# Editing an antibody against 5-hydroxyisourate hydrolase

A leucine on one strand of the target, bacterial 5-hydroxyisourate hydrolase, meets all three heavy-chain binding loops of the starting antibody Fv.

Target sequence: MTHLTTHVLDSVCGEPAAGIAVTLAAAATPLAHGATDSDGRLALGPDRLEPGEYSLTFRTGDYFAARGTASFHPSVTVTFTVDDSGRHLHVPLLLSPFAYSTYRGS

Starting design: VH: QVQLQQSGPRLVRPSQTLSLTCAISGDSIKSWGIAHSWIRQSPSRGLEWLGRTYLSFLWTNDYAVSVKSRITVNPDTSRNQFTLQLNSVTPEDTALYYCARFHLIRQSFSIWGQGTLVTVSS VL: QSALTQPASVSGSPGQSITISCTGTSSDVGGYGGLSWYQQHPDKAPKVLLYEVKKRHSGVSSRFSGSKSGNTASLTISGLQAEDQADYHCSSLASDNYEVFGGGTKLTVL

Co-folded model of the target and the binder:
């Protein structure tokens, strides 16, 4: 099972945001990438992440541009900490053209 | 348990290519979150990072600006080793060369090879 | 390009504490928060002591501690012992995904 997952919801239409490119990095070094699936979900990285500070960068501007929607953020970067518990980590994104929210999910 | 064993010539003539090999035991060169790196040490320059190779979704190389035009670091997955090639050497490239395992998350050189003193002279 | 600056040498007597500084000259060096320290005995490869400024690598004595203030990191060795006589190097990730090393500090135990 992959340690890190995300889910992107387009909060304007209430639907999953499919096809968003996402990059996992540590200290500005990209370590993995993928795109959200048809359900807006992505599992990224190895089964176990070493403890440390990481970031996820979502290429949200490209998502809105492909749909002809004006938007403010070319991308969204969420920085988070992985502890030594080994617990699965869910870092979701609620996305609008001019706003976003993120939180620690379960 | 991870060990790095270096090999290669100790004398290289000016304008030739310096080539060194670092064999990895106790871990895979394909290990996620690990960069395999070359560092050199001389009295005038101290420790100087040269470059690295690592596998994310594809093999990626990063090189120090000072040597970028002359350096190549190549992984060899079949032999679980990686190499340094430094072209067009001058006596200023005389140094003690190390390979090292760099942990990309912890940002530290956790395991070092034994070092190879390479002299560049006529 | 930015470099990490260390004193060329420090000295101390057994049982004392000493501190070695490592100062960056730009936000590229000091802004990443990831600074590591290495011990190097003569004719040997460096060995990691600390990472992420103050976290000790496995098996490293608690006599070694680290701190950071602004763009200066410090390695403190308490209870100085003869075997601590070595060169000490700091390293940090600079921008553009390359590493920089300090010039090194020779510690002499009197």
């Amino acid at each position: 099972m992959t340690h890190l997952t995300t889910h992107v919801l387009d909060s304007v239409c209430g639907e999953p945001a499919a096809g968003i490119a996402v990059t996992l990095a540590a200290a500005a070094t990209p370590l993995a990438h993928g795109a959200t699936d048809s359900d807006g979900r992505l599992a990224l990285g190895p089964d176990r992440l070493e403890p440390g500070e990481y970031s996820l960068t979502f290429r949200t501007g490209d998502y809105f541009a492909a749909r002809g929607t004006a938007s403010f953020h070319p991308s969204v970067t969420v920085t988070f900490t992985v502890d030594d518990s080994g617990r699965h980590l869910h870092v979701p994104l609620l996305l609008s053209p001019f706003a976003y929210s993120t939180y620690r999910g379960s | 348990q991870v060990q790095l064993q270096q090999s290669g010539p100790r004398l290289v003539r000016p304008s030739q290519t310096l080539s060194l090999t670092c064999a990895i035991s106790g871990d895979s060169i394909k290990s996620w979150g690990i960069a395999h790196s070359w560092i050199r040490q001389s009295p005038s320059r101290g420790l100087e990072w040269l470059g690295r190779t690592y596998l994310s979704f594809l093999w990626t190389n990063d090189y120090a600006v000072s040597v970028k035009s002359r350096i190549t670091v190549n992984p060899d997955t079949s032999r679980n080793q990686f190499t340094l090639q430094l072209n067009s050497v001058t006596p200023e490239d005389t140094a003690l060369y190390y390979c090292a395992r760099f942990h990309l998350i912890r940002q530290s050189f956790s395991i070092w090879g034994q070092g190879t003193l390479v002299t560049v002279s006529s | 390009q930015s470099a990490l600056t260390q004193p060329a040498s420090v000295s101390g007597s057994p049982g004392q504490s000493i501190t070695i500084s490592c100062t960056g000259t730009s936000s590229d060096v000091g802004g990443y928060g990831g600074l590591s320290w290495y011990q190097q005995h003569p004719d040997k490869a460096p060995k990691v002591l600390l990472y992420e400024v103050k976290k000790r690598h496995s098996g490293v004595s608690s006599r070694f501690s680290g701190s950071k203030s602004g763009n200066t990191a410090s390695l403190t060795i308490s209870g100085l012992q003869a075997e601590d006589q070595a060169d000490y190097h700091c390293s940090s990730l600079a921008s553009d995904n390359y590493e920089v090393f300090g010039g090194g500090t020779k510690l002499t135990v009197l």

Numbering runs sequentially along each chain, without an antibody scheme, and that leucine is target L31. Each step edits the template, meaning the best design so far. All structures and binding changes here are computed predictions, not laboratory observations.

1. Is heavy-chain W32M with light-chain N97W a gain, a loss or neutral for binding? Prediction: A large loss. In the template, heavy-chain W32 in CDR-H1 lies against target L24, L31, P46 and L49 and hydrogen-bonds to the L31 backbone. Light-chain N97 in CDR-L3 only grazes target A27, A28 and T29. The variant cannot be placed reliably, so its contacts offer no explanation.

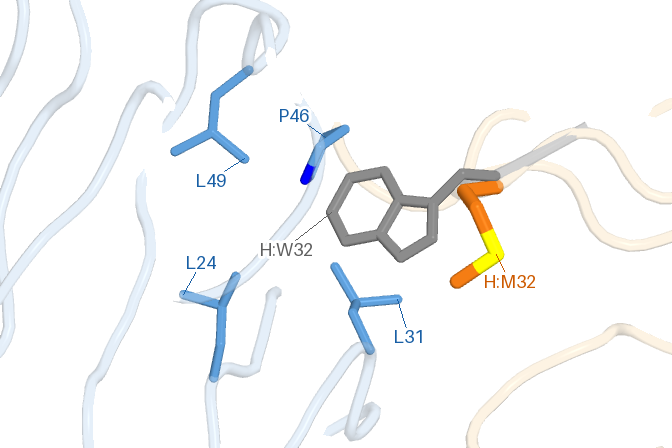
Heavy-chain W32M is overlaid on the template's pose, with the old side chain gray, the new one orange and target L24, L31, P46 and L49 blue. In every panel, a dashed line is a polar contact in that particular model; the discussion ignores those that don't recur across predictions.

2. Does the variant with heavy-chain F57D and L104I hold the target more tightly? Prediction: Seemingly yes, by far, and it becomes the template. In CDR-H2, F57 rests on target A32 and H33, whereas D57 hydrogen-bonds to the backbone and side chain of H33, plausibly a better match for histidine. In CDR-H3, I104 keeps target L31 and adds T29. At target E50, heavy-chain H103 trades packing for a hydrogen bond and heavy-chain R106 loses its salt bridge. Neither edit can be credited alone.

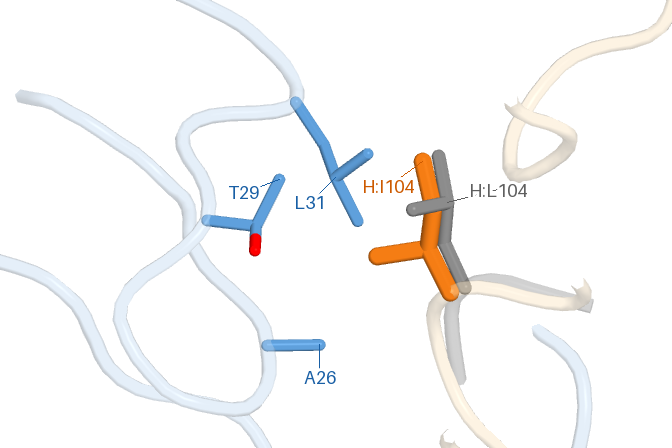
Heavy-chain L104I is shown with target A26, T29 and L31.

3. Would heavy-chain Y54M with light-chain G33M make a stronger or weaker binder? Prediction: Much weaker. Heavy-chain Y54 in CDR-H2 covers target T29 and P30 and hydrogen-bonds to the P30 backbone, while light-chain G33 in CDR-L1 has no lasting contact. Losing the ring may matter, but no dependable pose emerges to show why.

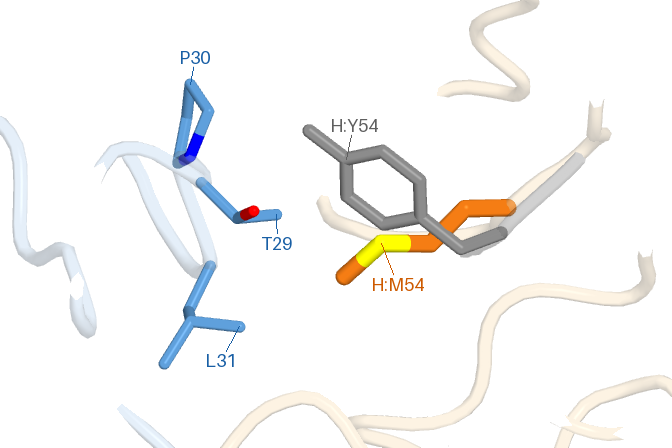
Heavy-chain Y54M is shown with target T29, P30 and L31.

4. Do heavy-chain S56A and light-chain G34Y and D96P count as a gain, a loss or neutral? Prediction: A gain, and all three carry forward. Heavy-chain A56 in CDR-H2 touches target L31 as serine does. Two previously unengaged light-chain positions join in, Y34 in CDR-L1 on target A27 and P96 in CDR-L3 on target A28, although light-chain L93 leaves A27. Covering these small nonpolar residues may help.

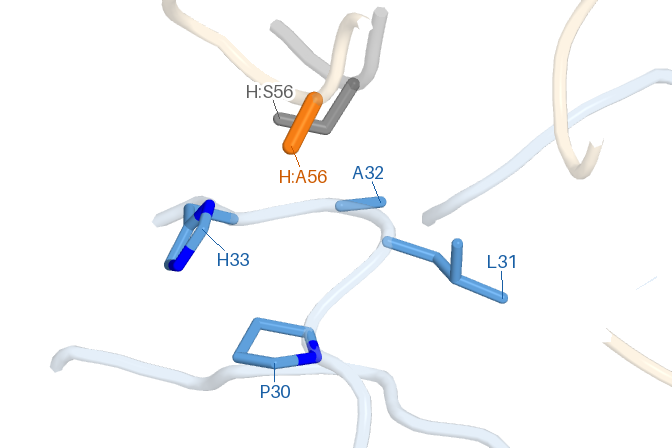
Heavy-chain S56A is shown with target P30, L31, A32 and H33.

5. Do heavy-chain A56S and light-chain P96A tighten the hold? Prediction: Seemingly not; the grip stays similar, and the template stands. Heavy-chain S56 still meets target L31, while light-chain A96 gives up target A28. This tolerance hints that light-chain Y34 matters most in step 4, though it is not tested alone.

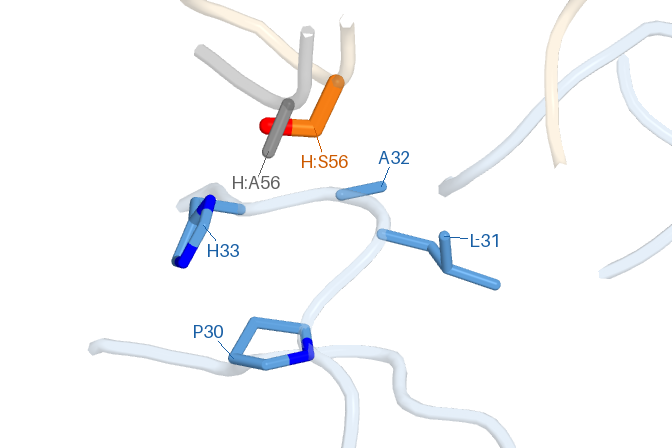
Heavy-chain A56S is shown with target P30, L31, A32 and H33.

6. With heavy-chain Y54F and A56Y, is the binder stronger or weaker? Prediction: Weaker. F54 keeps target T29 but loses L31 and the hydrogen bond to the P30 backbone. Y56 spreads from target P30 to H33 and hydrogen-bonds to H33, and heavy-chain I105 gains target L31. The added contacts do not explain the decline; perhaps the bulky Y56 crowds its neighbors.

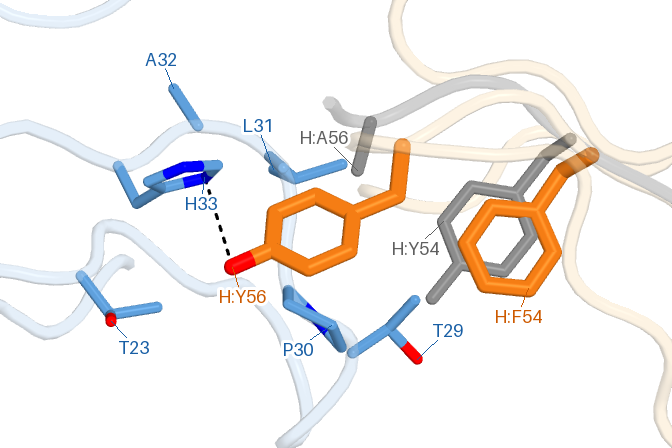
Heavy-chain A56Y and Y54F are shown with target T29 through H33.

7. How would you label heavy-chain I104D with I105L: gain, loss or neutral? Prediction: A large loss. The template's CDR-H3 sets I104 against target T29 and L31, and I105 against target Y54. The variant has no trustworthy pose. Burying a charge beside leucine could be costly, but I105L may share the blame.

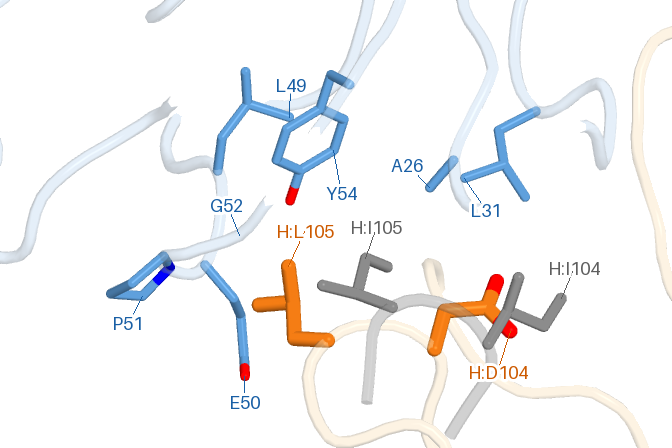
Heavy-chain I104D and I105L are overlaid on the template's pose near target A26, L31, E50 and Y54.

8. Does the antibody grip harder with heavy-chain I104L, I105G and Q107S? Prediction: Seemingly not; its grip loosens greatly. L104 keeps only target T29, G105 exchanges packing on target Y54 for a backbone-to-backbone hydrogen bond with target E53, and S107 retains little of glutamine's contact with target A27. The pose shifts, bringing heavy-chain D27 near the like-charged target E50. Heavy-chain W32 slides from target L24 and L49 toward A32 and G45 and loses its hydrogen bond. The CDR-H3 side chains may therefore help seat the whole interface.

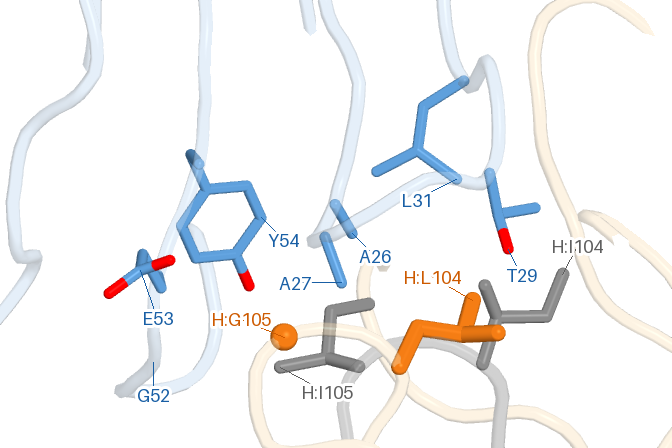
Heavy-chain I105G and I104L are shown with target T29, L31, E53 and Y54.

9. Would you call a binder with heavy-chain W32K and light-chain Y34K stronger or weaker? Prediction: Much weaker. Neither lysine settles on the target, so the tryptophan's contacts and the tyrosine's hold on target A27 vanish. Other contacts with target A28, T29 and H33 also go. Flexible, charged side chains probably suit these nonpolar surfaces poorly.

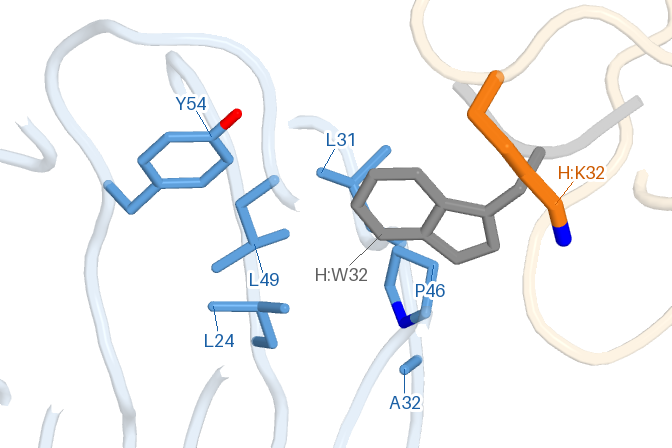
Heavy-chain W32K is shown with target L24, L31, P46 and L49.

10. Is heavy-chain W32Y with light-chain Y34F a gain, a loss or neutral? Prediction: A large loss. Light-chain F34 preserves the contact with target A27. Heavy-chain Y32 reaches target L31 and P46 but misses L24, L49 and the backbone hydrogen bond, and heavy-chain D57 loses its packing against target H33. The likeliest reading is that a smaller ring cannot replace tryptophan here.

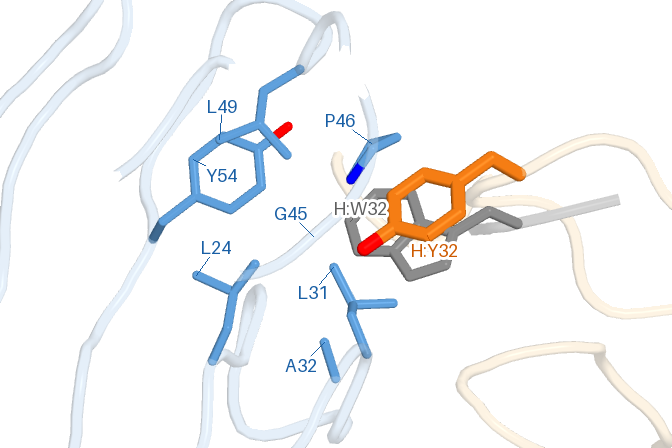
Heavy-chain W32Y is shown with target L24, L31, P46 and L49.

11. Is the target held more tightly after heavy-chain A56V and D57H? Prediction: Seemingly not; the hold is far looser. V56 moves from target L31 to A32 and H33, and H57 touches target H33 without aspartate's hydrogen bond. Heavy-chain Y54 also loses its bond to target P30. Packing alone seems a poor substitute for the polar pairing at H33.

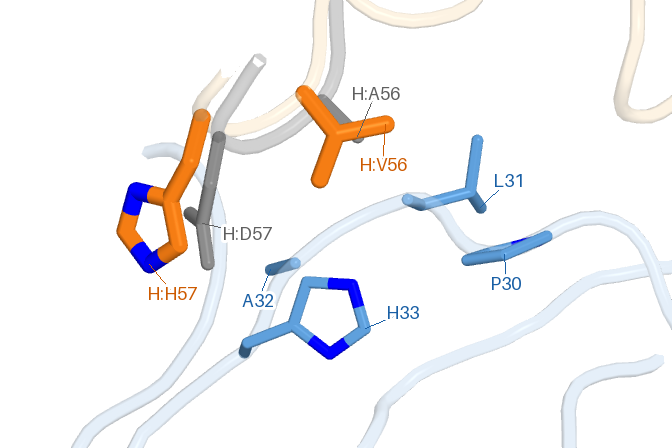
Heavy-chain A56V and D57H are shown with target P30, L31, A32 and H33.

12. Do heavy-chain G33A and light-chain N97S give a stronger or weaker binder? Prediction: Neither; it is comparable, and the template stays. In CDR-H1, A33 presses on target L31, which glycine only brushes, while light-chain S97 loses asparagine's hydrogen bond to target T29. Heavy-chain W32 adds target Y54, and light-chain L93 regains target A27. These changes may offset one another.

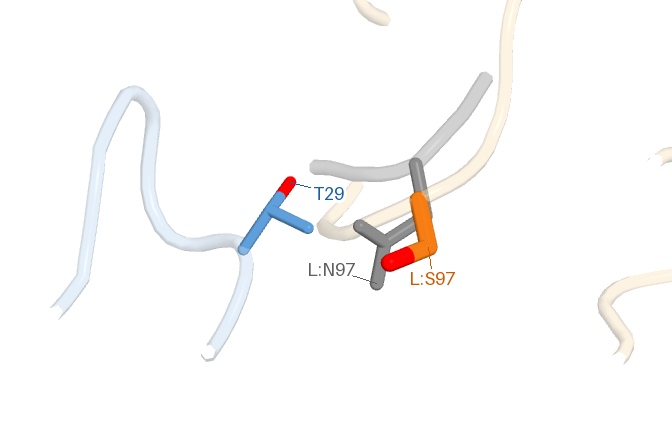
Light-chain N97S is shown with target T29.

13. Gain, loss or neutral: which describes heavy-chain I104S with light-chain P96W? Prediction: A loss. Heavy-chain S104 keeps target T29 but not L31, and light-chain W96 leaves target A28, which light-chain L93 picks up. Hydrogen bonds to target P30 and T29 also disappear. Since step 5 tolerates losing the A28 contact, reduced cover of L31 is a plausible cause, though tryptophan's bulk may contribute.

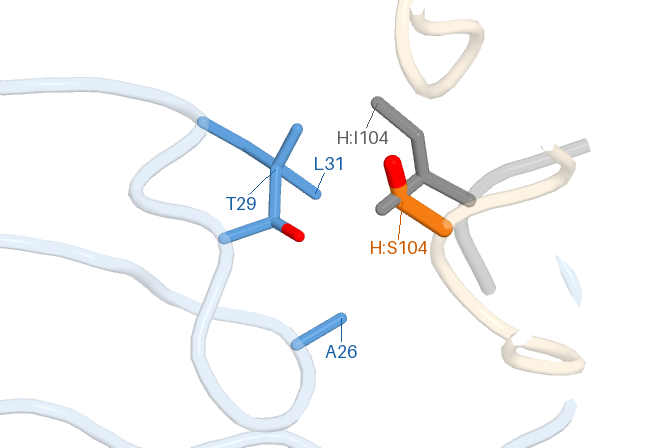
Heavy-chain I104S is shown with target A26, T29 and L31.

14. Does the variant with heavy-chain Y54F and H103S hold on more tightly? Prediction: Seemingly yes, and it becomes the template. F54 stays against target T29 and L31 without the hydroxyl's bond to P30. In CDR-H3, S103 hydrogen-bonds to target E50 as histidine does. Heavy-chain I105 and R106 now lean on E50, and heavy-chain W32 reaches target Y54. The smaller serine may let the loop settle closer, but its effect is not isolated.

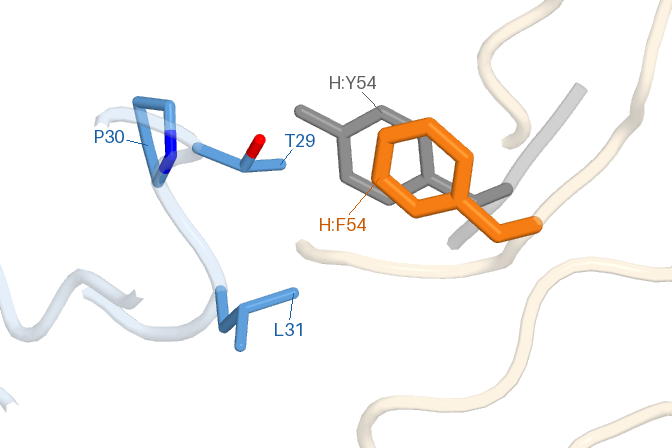
Heavy-chain Y54F is shown with target T29, P30 and L31.

15. If heavy-chain I105L and light-chain N97T are made, is binding stronger or weaker? Prediction: Much weaker. L105 keeps target E50 and Y54 but swaps A26 for G52. Light-chain T97 loses target T29, which bonds to the light-chain P96 backbone instead. Target E50 loses its hydrogen bond with heavy-chain S103, along with the packing and salt bridge that heavy-chain R106 provides in this template. Leucine's different branching may unsettle the loop.

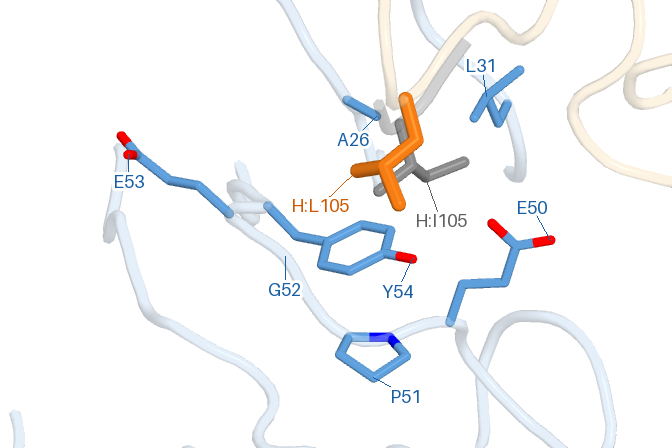
Heavy-chain I105L is shown with target A26, E50, G52 and Y54.

16. Are heavy-chain G33Y and R52Y with light-chain Y34W a gain, a loss or neutral? Prediction: A large loss. Heavy-chain Y33 reaches target E50 and bonds to its backbone, heavy-chain Y52 in CDR-H2 drops arginine's faint touch on target T29, and light-chain W34 adds target E53 to A27. Despite further new contacts, heavy-chain W32 loses target L24, L49 and its bond to L31, which probably outweighs the additions.

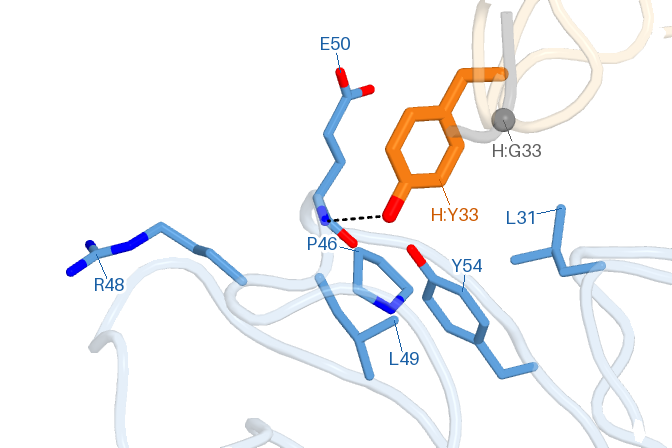
Heavy-chain G33Y is shown with target L31, P46, L49 and E50.

The best design overall comes from step 14 and is predicted to bind far better than the start. It carries heavy-chain Y54F, S56A, F57D, H103S and L104I, plus light-chain G34Y and D96P.

Final design: VH: QVQLQQSGPRLVRPSQTLSLTCAISGDSIKSWGIAHSWIRQSPSRGLEWLGRTFLADLWTNDYAVSVKSRITVNPDTSRNQFTLQLNSVTPEDTALYYCARFSIIRQSFSIWGQGTLVTVSS VL: QSALTQPASVSGSPGQSITISCTGTSSDVGGYGYLSWYQQHPDKAPKVLLYEVKKRHSGVSSRFSGSKSGNTASLTISGLQAEDQADYHCSSLASPNYEVFGGGTKLTVL

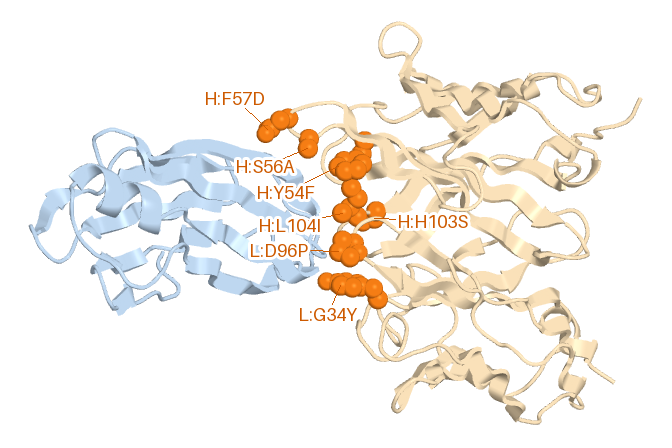
The final complex has the target in pale blue, the binder in pale orange and the side chains that differ from the start as orange spheres.

What does this target want from a binder? The predictions favor close nonpolar cover around target L31. That means tryptophan at heavy-chain 32, an aromatic ring at 54, a small residue at 56 and isoleucines at 104 and 105. At the rim they favor polar partners: heavy-chain D57 for target H33, and heavy-chain S103 and R106 for target E50. Light-chain Y34 and heavy-chain Q107 cover target A27, while light-chain 96 tolerates alanine and 97 serine.

Because edits come in groups, individual preferences remain inferences. Still, the predictions disfavor charges on the nonpolar patch, bulk at heavy-chain 56, replacing either CDR-H3 isoleucine, and extra contacts that come at the price of dislodging heavy-chain W32.